Q: What is the target?

A: It is a DUF2846 domain-containing protein from Saccharospirillum, possibly shown as a single domain. DUF stands for "domain of unknown function". The binder is a nanobody, and both chains are numbered sequentially as shown.

Target sequence: MSALKSLSLMAAVSVLFLTGCSISPTVSPYEGEQEGLVVFGTDIVVKGDAELEYNYIFSVENVATGEVDRMRMVVREGETYAVLGRLPNGEYRFVKREDIRRDARGIRLEEIDGHFTVAAGEVTLPKMIRVEKGLYTRVVEITELTNADGRVLFDLQLANQSSLQGWRYHPRAN

Starting nanobody: QVQLVESGGGLVQAGGSLRLSCAASGSISNAKAMGWYRQAPGKQRELVAAIILQDKILYADSVKGRFTLSRDNAKNTVYLQMNSLKPEDTAVYYCNVVYDEEYWGQGTQVTVSS

This is the structural model for those sequences.
Amino acid sequence: MSALKSLSLMAAVSVLFLTGCSISPTVSPYEGEQEGLVVFGTDIVVKGDAELEYNYIFSVENVATGEVDRMRMVVREGETYAVLGRLPNGEYRFVKREDIRRDARGIRLEEIDGHFTVAAGEVTLPKMIRVEKGLYTRVVEITELTNADGRVLFDLQLANQSSLQGWRYHPRAN
Amino acid sequence: QVQLVESGGGLVQAGGSLRLSCAASGSISNAKAMGWYRQAPGKQRELVAAIILQDKILYADSVKGRFTLSRDNAKNTVYLQMNSLKPEDTAVYYCNVVYDEEYWGQGTQVTVSS
Repeated sequence: MSALKSLSLMAAVSVLFLTGCSISPTVSPYEGEQEGLVVFGTDIVVKGDAELEYNYIFSVENVATGEVDRMRMVVREGETYAVLGRLPNGEYRFVKREDIRRDARGIRLEEIDGHFTVAAGEVTLPKMIRVEKGLYTRVVEITELTNADGRVLFDLQLANQSSLQGWRYHPRAN
Repeated sequence: QVQLVESGGGLVQAGGSLRLSCAASGSISNAKAMGWYRQAPGKQRELVAAIILQDKILYADSVKGRFTLSRDNAKNTVYLQMNSLKPEDTAVYYCNVVYDEEYWGQGTQVTVSS
């Protein structure tokens, strides 16, 4: 039980850090880890009452191992990108999307497809997510980002972020 | 091959305006991305403004609210309206259009005097 008490003290310190400096646990400068970062472009179009944030869970599969990770992404009005998370080097495919809605009686399952490569120290931008919010509707559209679009988004929106120091754009064929 | 020709640069006083044009020798309606870069002497070329996903326009923070990117698909031309110019906007401005391959113009000089 003494190890659990020590872990409780470490957990309390971590909570204090989160309350004092709100930094996403998956967004930090690159320090040589064997992981890449996956980011979506975002575009929130509001024609009615706004929601401040939208929650999605993406399941991604490592093609070589078959291992599936469920990764939470928060999309916020006024931002142009959202971080999906870090993954080990490899080839991945999207398996499914779960839309978490405050006014829904459950989580909505949605289809998603596509493959992407993750490389250590690099940011992969596979998708753009557009949310159109009307008075009575919410329409979600996810599209592929080309290399050209991903490069632009990285250079204009991500490259200047201090929390992304050391990360480089992951290039691919146009 | 696509040729890109920039025009509209010049000397202007701080607070003034210029409109840059980039005429393409081929259709821009099928381009994957298009926009403007700039390079000041001794500095790396930096992205200023771009159109992605056919209609999403993004700007560098340093020009947001002052510069407006637009296009005319019928004329195969990309424009950059630059207002409230500052001496730090002094640079060579390059047009960039991406299809399967990336094309660049030769650049047009913009000089903003204080």

Q: What does the site look like?

A: The target offers a helix carrying A148, D149, V152, L153, L156 and Q157, next to strands carrying T42, D43, M128, R130 and T143. Loop residues T80, L145, T146 and N160 complete it. The surface is greasy along the helix, with charges at its edges. In the starting design, the binder's L47, A50, I52, L53, L58 and V98 meet mostly the greasy part, while its K56 pairs with the target's D43.

Q: How are the outcomes known?

A: Both the complexes and the verdicts on binding are computed from models, not measured in a laboratory.

## Mutant S29F/D55R

Q: What happens when S29 in CDR1 becomes phenylalanine and D55 in CDR2 becomes arginine? S29 has no steady contact with the target, and D55 only grazes R130.

A: The mutant outperforms the starting design in silico, so both mutations join the baseline. F29 still finds no steady partner. R55 packs against R130 despite their like charges, and forms a salt bridge with the target's E141. That new charge pair may help, but the two mutations are not separated.

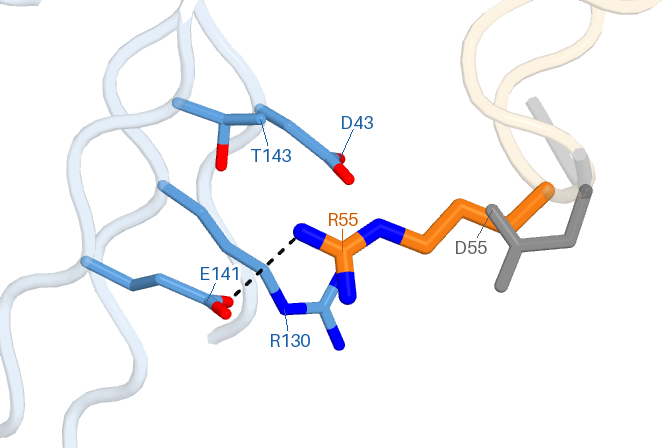
Close-up of D55R, with the old side chain in gray, the new one in orange and target residues D43, R130, E141 and T143 in blue. Throughout, dashed lines are the polar contacts of just the one model drawn; the description keeps to bonds found in a majority of the models.

## Mutant I52S

Q: What does serine do at I52, a CDR2 residue packed on the target's D149 and V152?

A: Predicted binding is reduced, and the baseline stands. S52 has no steady contact and the pose shifts: L47 and A50 leave V152, and L53 leaves L145. A50 picks up L156, while Q54 reaches D43 and the backbone of T42. Serine is small and polar, so it probably cannot replace isoleucine's greasy contact.

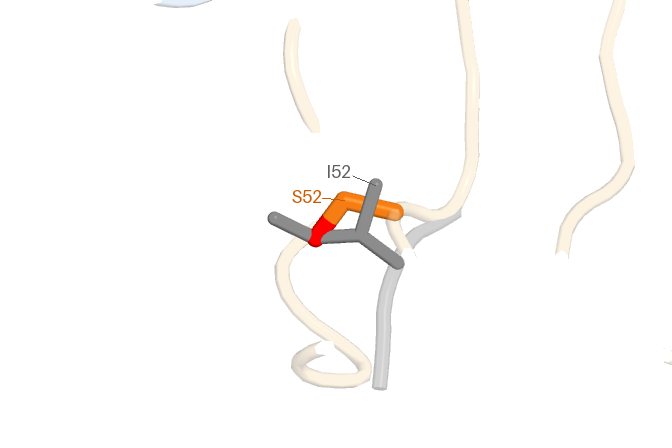
Close-up of I52S, with the old binder laid onto the new pose and no target residue near enough to be drawn.

## Mutant R55N/K56A/L58F/Y59H

Q: Can four neighboring CDR2 residues change together? In the baseline, R55 pairs with E141, K56 pairs with D43, L58 packs on T80, L153, L156 and Q157, and the backbone of Y59 hydrogen-bonds to Q157.

A: The calculation strongly disfavors this mutant, so the baseline is kept. The model finds no dependable placement, leaving no new contacts to read. Losing two charged side chains at once is a plausible cause, but the four mutations cannot be told apart.

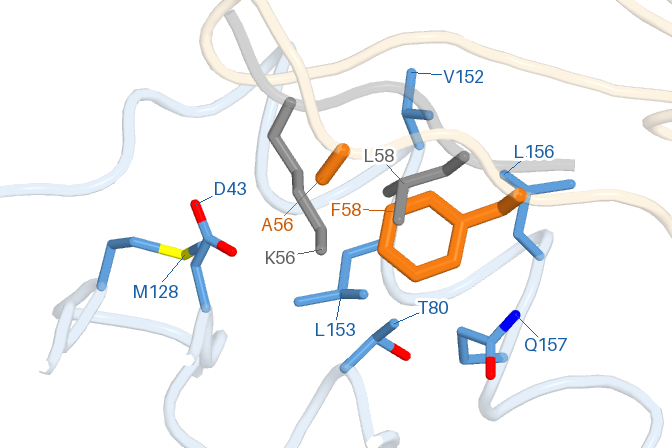
Close-up of L58F and K56A, with target residues D43, T80, M128, V152, L153, L156 and Q157.

## Mutant A50K/K56S/L58F/Y59W

Q: What if A50, which packs on V152, becomes lysine, while K56 becomes serine, L58 phenylalanine and Y59 tryptophan? The last three start from the D43 pairing, the greasy helix contacts and the backbone bond to Q157.

A: Predicted affinity decreases greatly, and none of the four is carried forward. Again the modeled pose is unreliable. A long, charged lysine likely suits the space beside V152 poorly, though the blame may lie with any of the mutations.

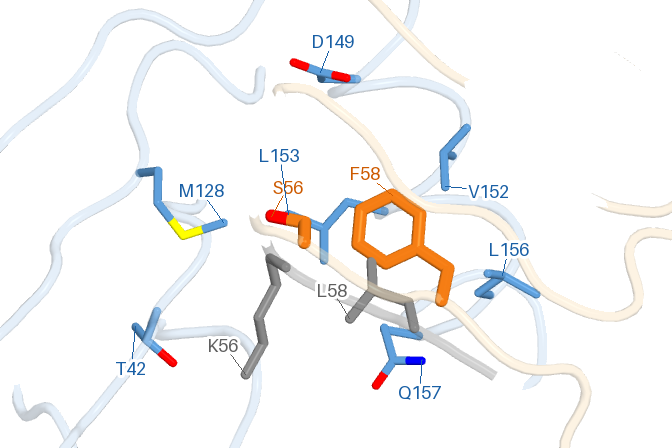
Close-up of L58F and K56S, with the variant laid onto the earlier design's pose near target residues T42, M128, D149, V152, L153, L156 and Q157.

## Mutant A33Q/A50P/L58R/V98F

Q: How does a mutant spread over all three CDRs fare? A33 in CDR1 lightly touches A148 and D149, A50 packs on V152, L58 covers T80, L153, L156 and Q157, and V98 in CDR3 brushes A148.

A: It underperforms the baseline by a wide margin in silico, and the baseline remains. No trustworthy pose emerges. Arginine at 58 would set a charge against leucines, a likely problem, but its share of the loss is unknown.

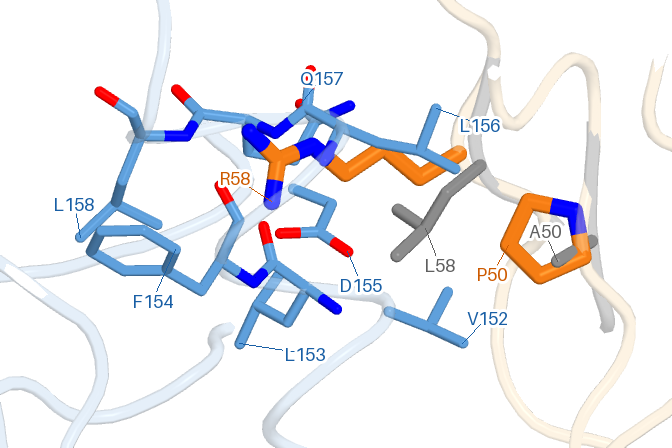
Close-up of L58R and A50P, with the variant laid onto the earlier design's pose near target residues V152, L153, F154, D155, L156, Q157 and L158.

## Mutant Y59M

Q: Does the side chain of Y59 matter, given that its listed contact with Q157 is a backbone hydrogen bond?

A: The single mutation is predicted to diminish binding, so Y59 stays. M59 keeps the backbone bond, but the neighboring L58 no longer packs on Q157. Methionine lacks tyrosine's ring and hydroxyl, which may leave L58 less well supported.

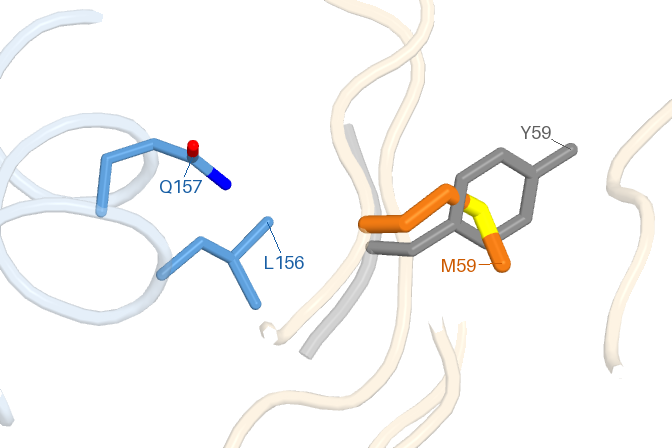
Close-up of Y59M, with target residues L156 and Q157.

## Mutant L58I

Q: Is isoleucine, with the same atoms as leucine in a different branching, interchangeable with L58 against T80, L153, L156 and Q157?

A: This lone mutation is heavily disfavored by the calculation, and L58 is retained. The complex loses its reliable pose. Since size and greasiness barely change, the shape of the side chain is the likeliest issue, though no contacts are available to confirm it.

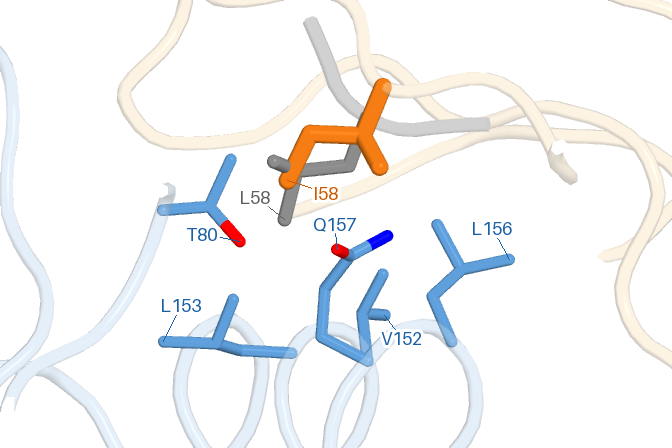
Close-up of L58I, with target residues T80, V152, L153, L156 and Q157.

## Mutant A50P/I52A/L53I/R55S

Q: What follows when A50 becomes proline, I52 alanine, L53 isoleucine and R55 serine? A50 and I52 lie on V152, I52 also meets D149, L53 packs on M128, L145 and D149 with a backbone hydrogen bond to D149, and R55 pairs with E141.

A: Predicted binding is far weaker, leaving the baseline untouched. The model cannot place this mutant with confidence. It gives up greasy bulk at 52 and charge at 55, either of which could hurt, but nothing isolates one cause.

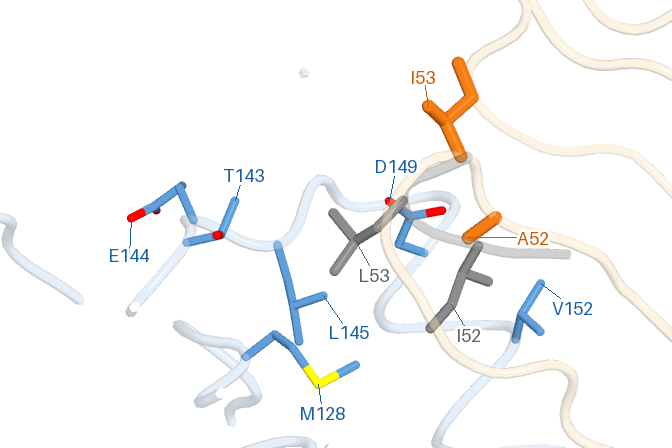
Close-up of L53I and I52A, with the variant laid onto the earlier design's pose near target residues M128, T143, E144, L145, D149 and V152.

## Mutant K32R/I52R

Q: Can arginine serve at both K32, which grazes D149 from CDR1, and I52, which packs on D149 and V152?

A: The mutant ranks far below the baseline in the calculation and is not adopted. Its pose is not dependable. K32R preserves charge, whereas I52R puts a large charged group where a greasy one sat, so the second looks the more likely culprit. That remains an inference.

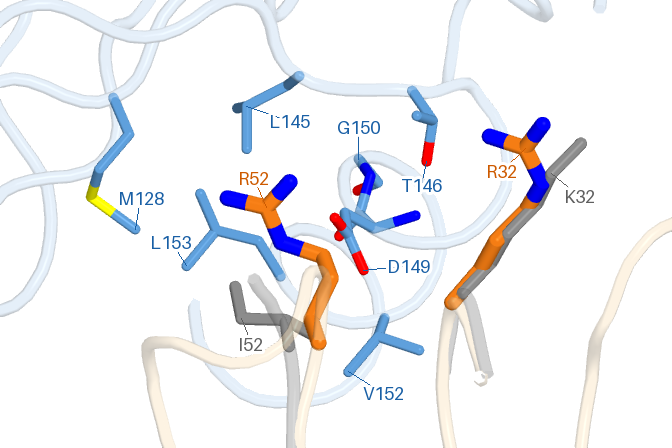
Close-up of I52R and K32R, with the variant laid onto the earlier design's pose near target residues M128, L145, T146, D149, G150, V152 and L153.

## Mutant K32R/Y59F

Q: What if K32R is paired instead with Y59F, which removes only the tyrosine's hydroxyl? K32 grazes D149, and the backbone of Y59 bonds to Q157.

A: Predicted affinity decreases, and both original residues stay. R32 lightly touches T146 as well as D149, and F59 keeps the backbone bond. The contacts therefore do not explain the loss; the missing hydroxyl is one possibility.

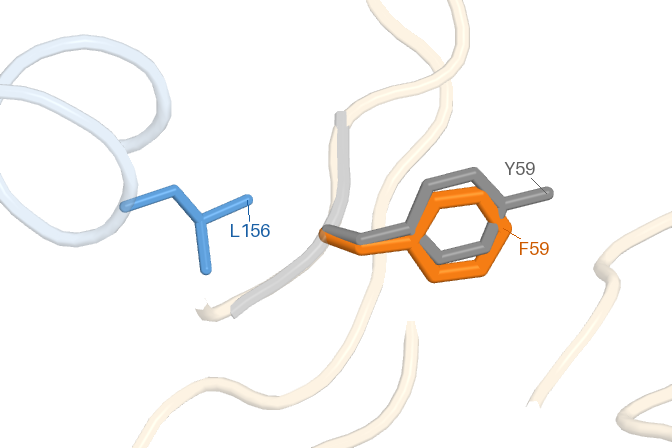
Close-up of Y59F, with target residue L156.

## Mutant R55T/K56L

Q: What happens when both charged neighbors turn neutral, with R55 leaving its salt bridge to E141 and K56 its salt bridge to D43?

A: The baseline holds, as this mutant is disfavored by the calculation. T55 has no steady contact, while L56 packs on M128. The greasy contact probably does not repay two lost charge pairs, though the mutations are not tested separately.

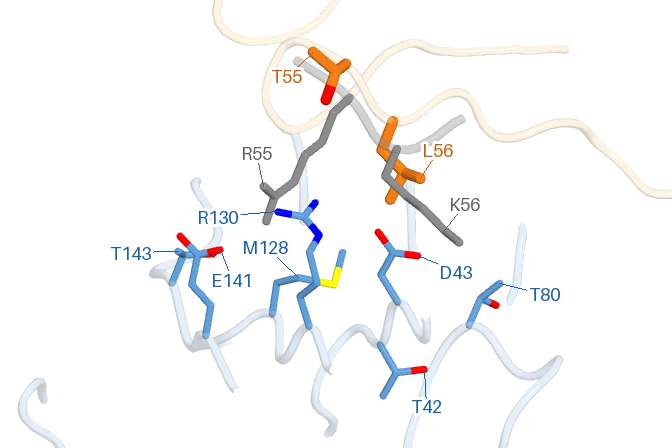
Close-up of K56L and R55T, with target residues T42, D43, T80, M128, R130, E141 and T143.

## Mutant L58G/Y59F

Q: Can L58 lose its side chain entirely, as glycine, alongside Y59F? L58 covers T80, L153, L156 and Q157, next to the backbone bond from Y59.

A: Predicted binding drops sharply, and the baseline is unchanged. No reliable pose is found. Glycine offers nothing to cover the leucines, a probable reason, although Y59F may contribute.

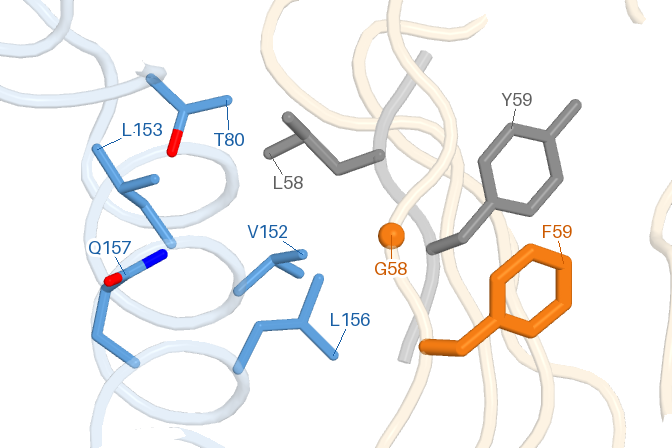
Close-up of L58G and Y59F, with target residues T80, V152, L153, L156 and Q157.

## Mutant A33V/L53P

Q: How do a slightly larger A33V and a rigid L53P combine? A33 lightly touches A148 and D149, and L53 packs on M128, L145 and D149 while its backbone bonds to D149.

A: In silico the pair falls far short of the baseline, so neither mutation is kept. The pose is again unreliable. Proline lacks a backbone N–H and stiffens the chain, so L53P is a reasonable suspect, but A33V is not cleared by this result.

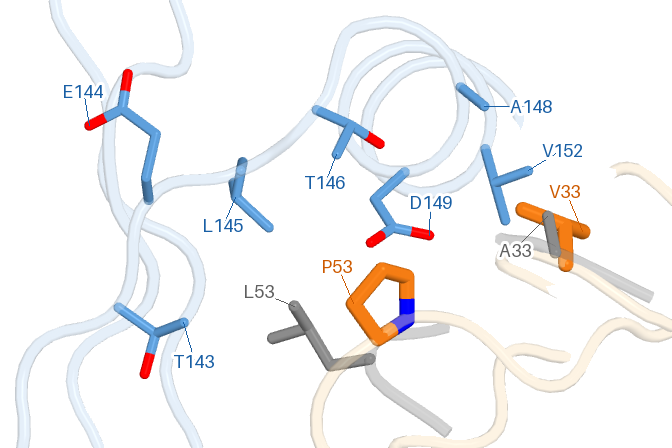
Close-up of L53P and A33V, with the variant laid onto the earlier design's pose near target residues T143, E144, L145, T146, A148, D149 and V152.

## Mutant K56N

Q: Can neutral asparagine replace K56, which packs on D43 and forms a salt bridge with it?

A: This single mutation is predicted to boost binding, and N56 enters the baseline. It trades the salt bridge for a hydrogen bond to D43 and also packs on M128. Asparagine's shorter, uncharged side chain may serve both neighbors better than lysine.

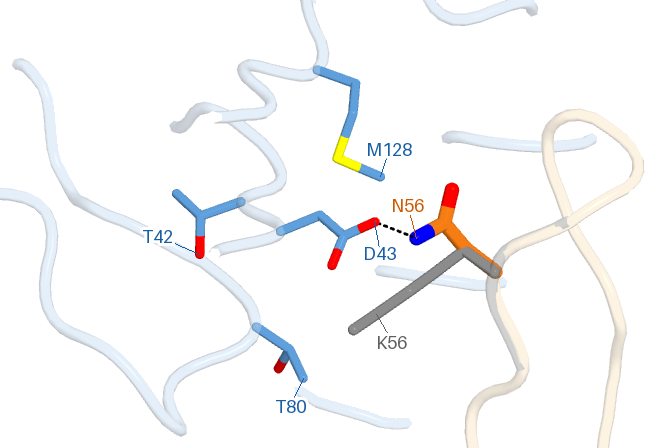
Close-up of K56N, with target residues T42, D43, T80 and M128.

## Mutant A33V/N56L/Y99L/E101D

Q: What do four mutations across the CDRs do together? A33 lightly touches A148 and D149, N56 bonds to D43 and packs on M128, and Y99 and E101 in CDR3 have no steady contact.

A: The calculation favors the mutant over the baseline, and all four mutations are adopted. V33 packs on A148 and V152, and L56 on D43 and M128. L99 and D101 remain without steady contacts. R55 switches its salt bridge from E141 to D43, while Y59 loses its backbone bond to Q157. The added greasy contact may outweigh that loss, but no single mutation earns the credit.

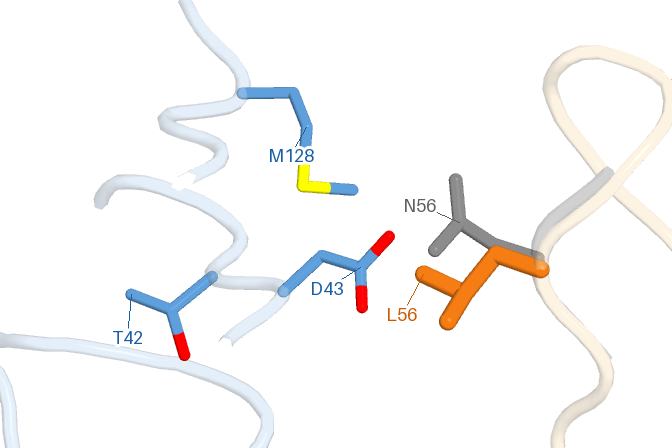
Close-up of N56L, with target residues T42, D43 and M128.

## The best design

Q: Which design ends up on top?

A: The last mutant is the overall best, and its predicted gain over the starting design is large. It carries S29F, D55R, K56L, A33V, Y99L and E101D.

Final nanobody: QVQLVESGGGLVQAGGSLRLSCAASGSIFNAKVMGWYRQAPGKQRELVAAIILQRLILYADSVKGRFTLSRDNAKNTVYLQMNSLKPEDTAVYYCNVVLDDEYWGQGTQVTVSS

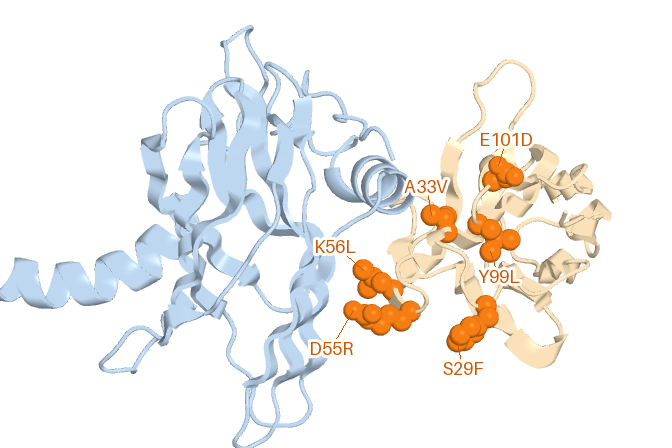
The whole final complex, with the target in pale blue, the binder in pale orange and the side chains that differ from the start as orange spheres.

## What this target wants

Q: Which binder positions carry the interface, and what do they need?

A: The predictions favor a greasy CDR2 face against the target's helix. L58 is the clearest case: even isoleucine alone is heavily disfavored. I52 also matters, since serine alone reduces predicted binding. L47, A50, L53 and V98 support this face; changes at 50, 53 and 98 appear only in failing combinations, so keeping them is the cautious choice. Valine at 33 adds contact in the best design but also appears in a failing pair, so its value depends on its company or is unproven.

Q: What about the polar edge?

A: Arginine at 55 is favored, as it can pair with the target's E141 or D43, though its benefit is never isolated. At 56, asparagine beats lysine on its own. Leucine there appears in the best design beside R55, but in a weaker one beside T55, which hints that it works best with the arginine present. Y59 is worth keeping: methionine alone lowers predicted binding, and its other replacements occur only in losing mutants.

Q: What should a designer avoid?

A: The predictions advise against polar or charged groups at 52, any tested substitute at 58, and, more tentatively, proline at 50 or 53. Residues 29, 99 and 101 make no steady contact, so their effects remain unexplained.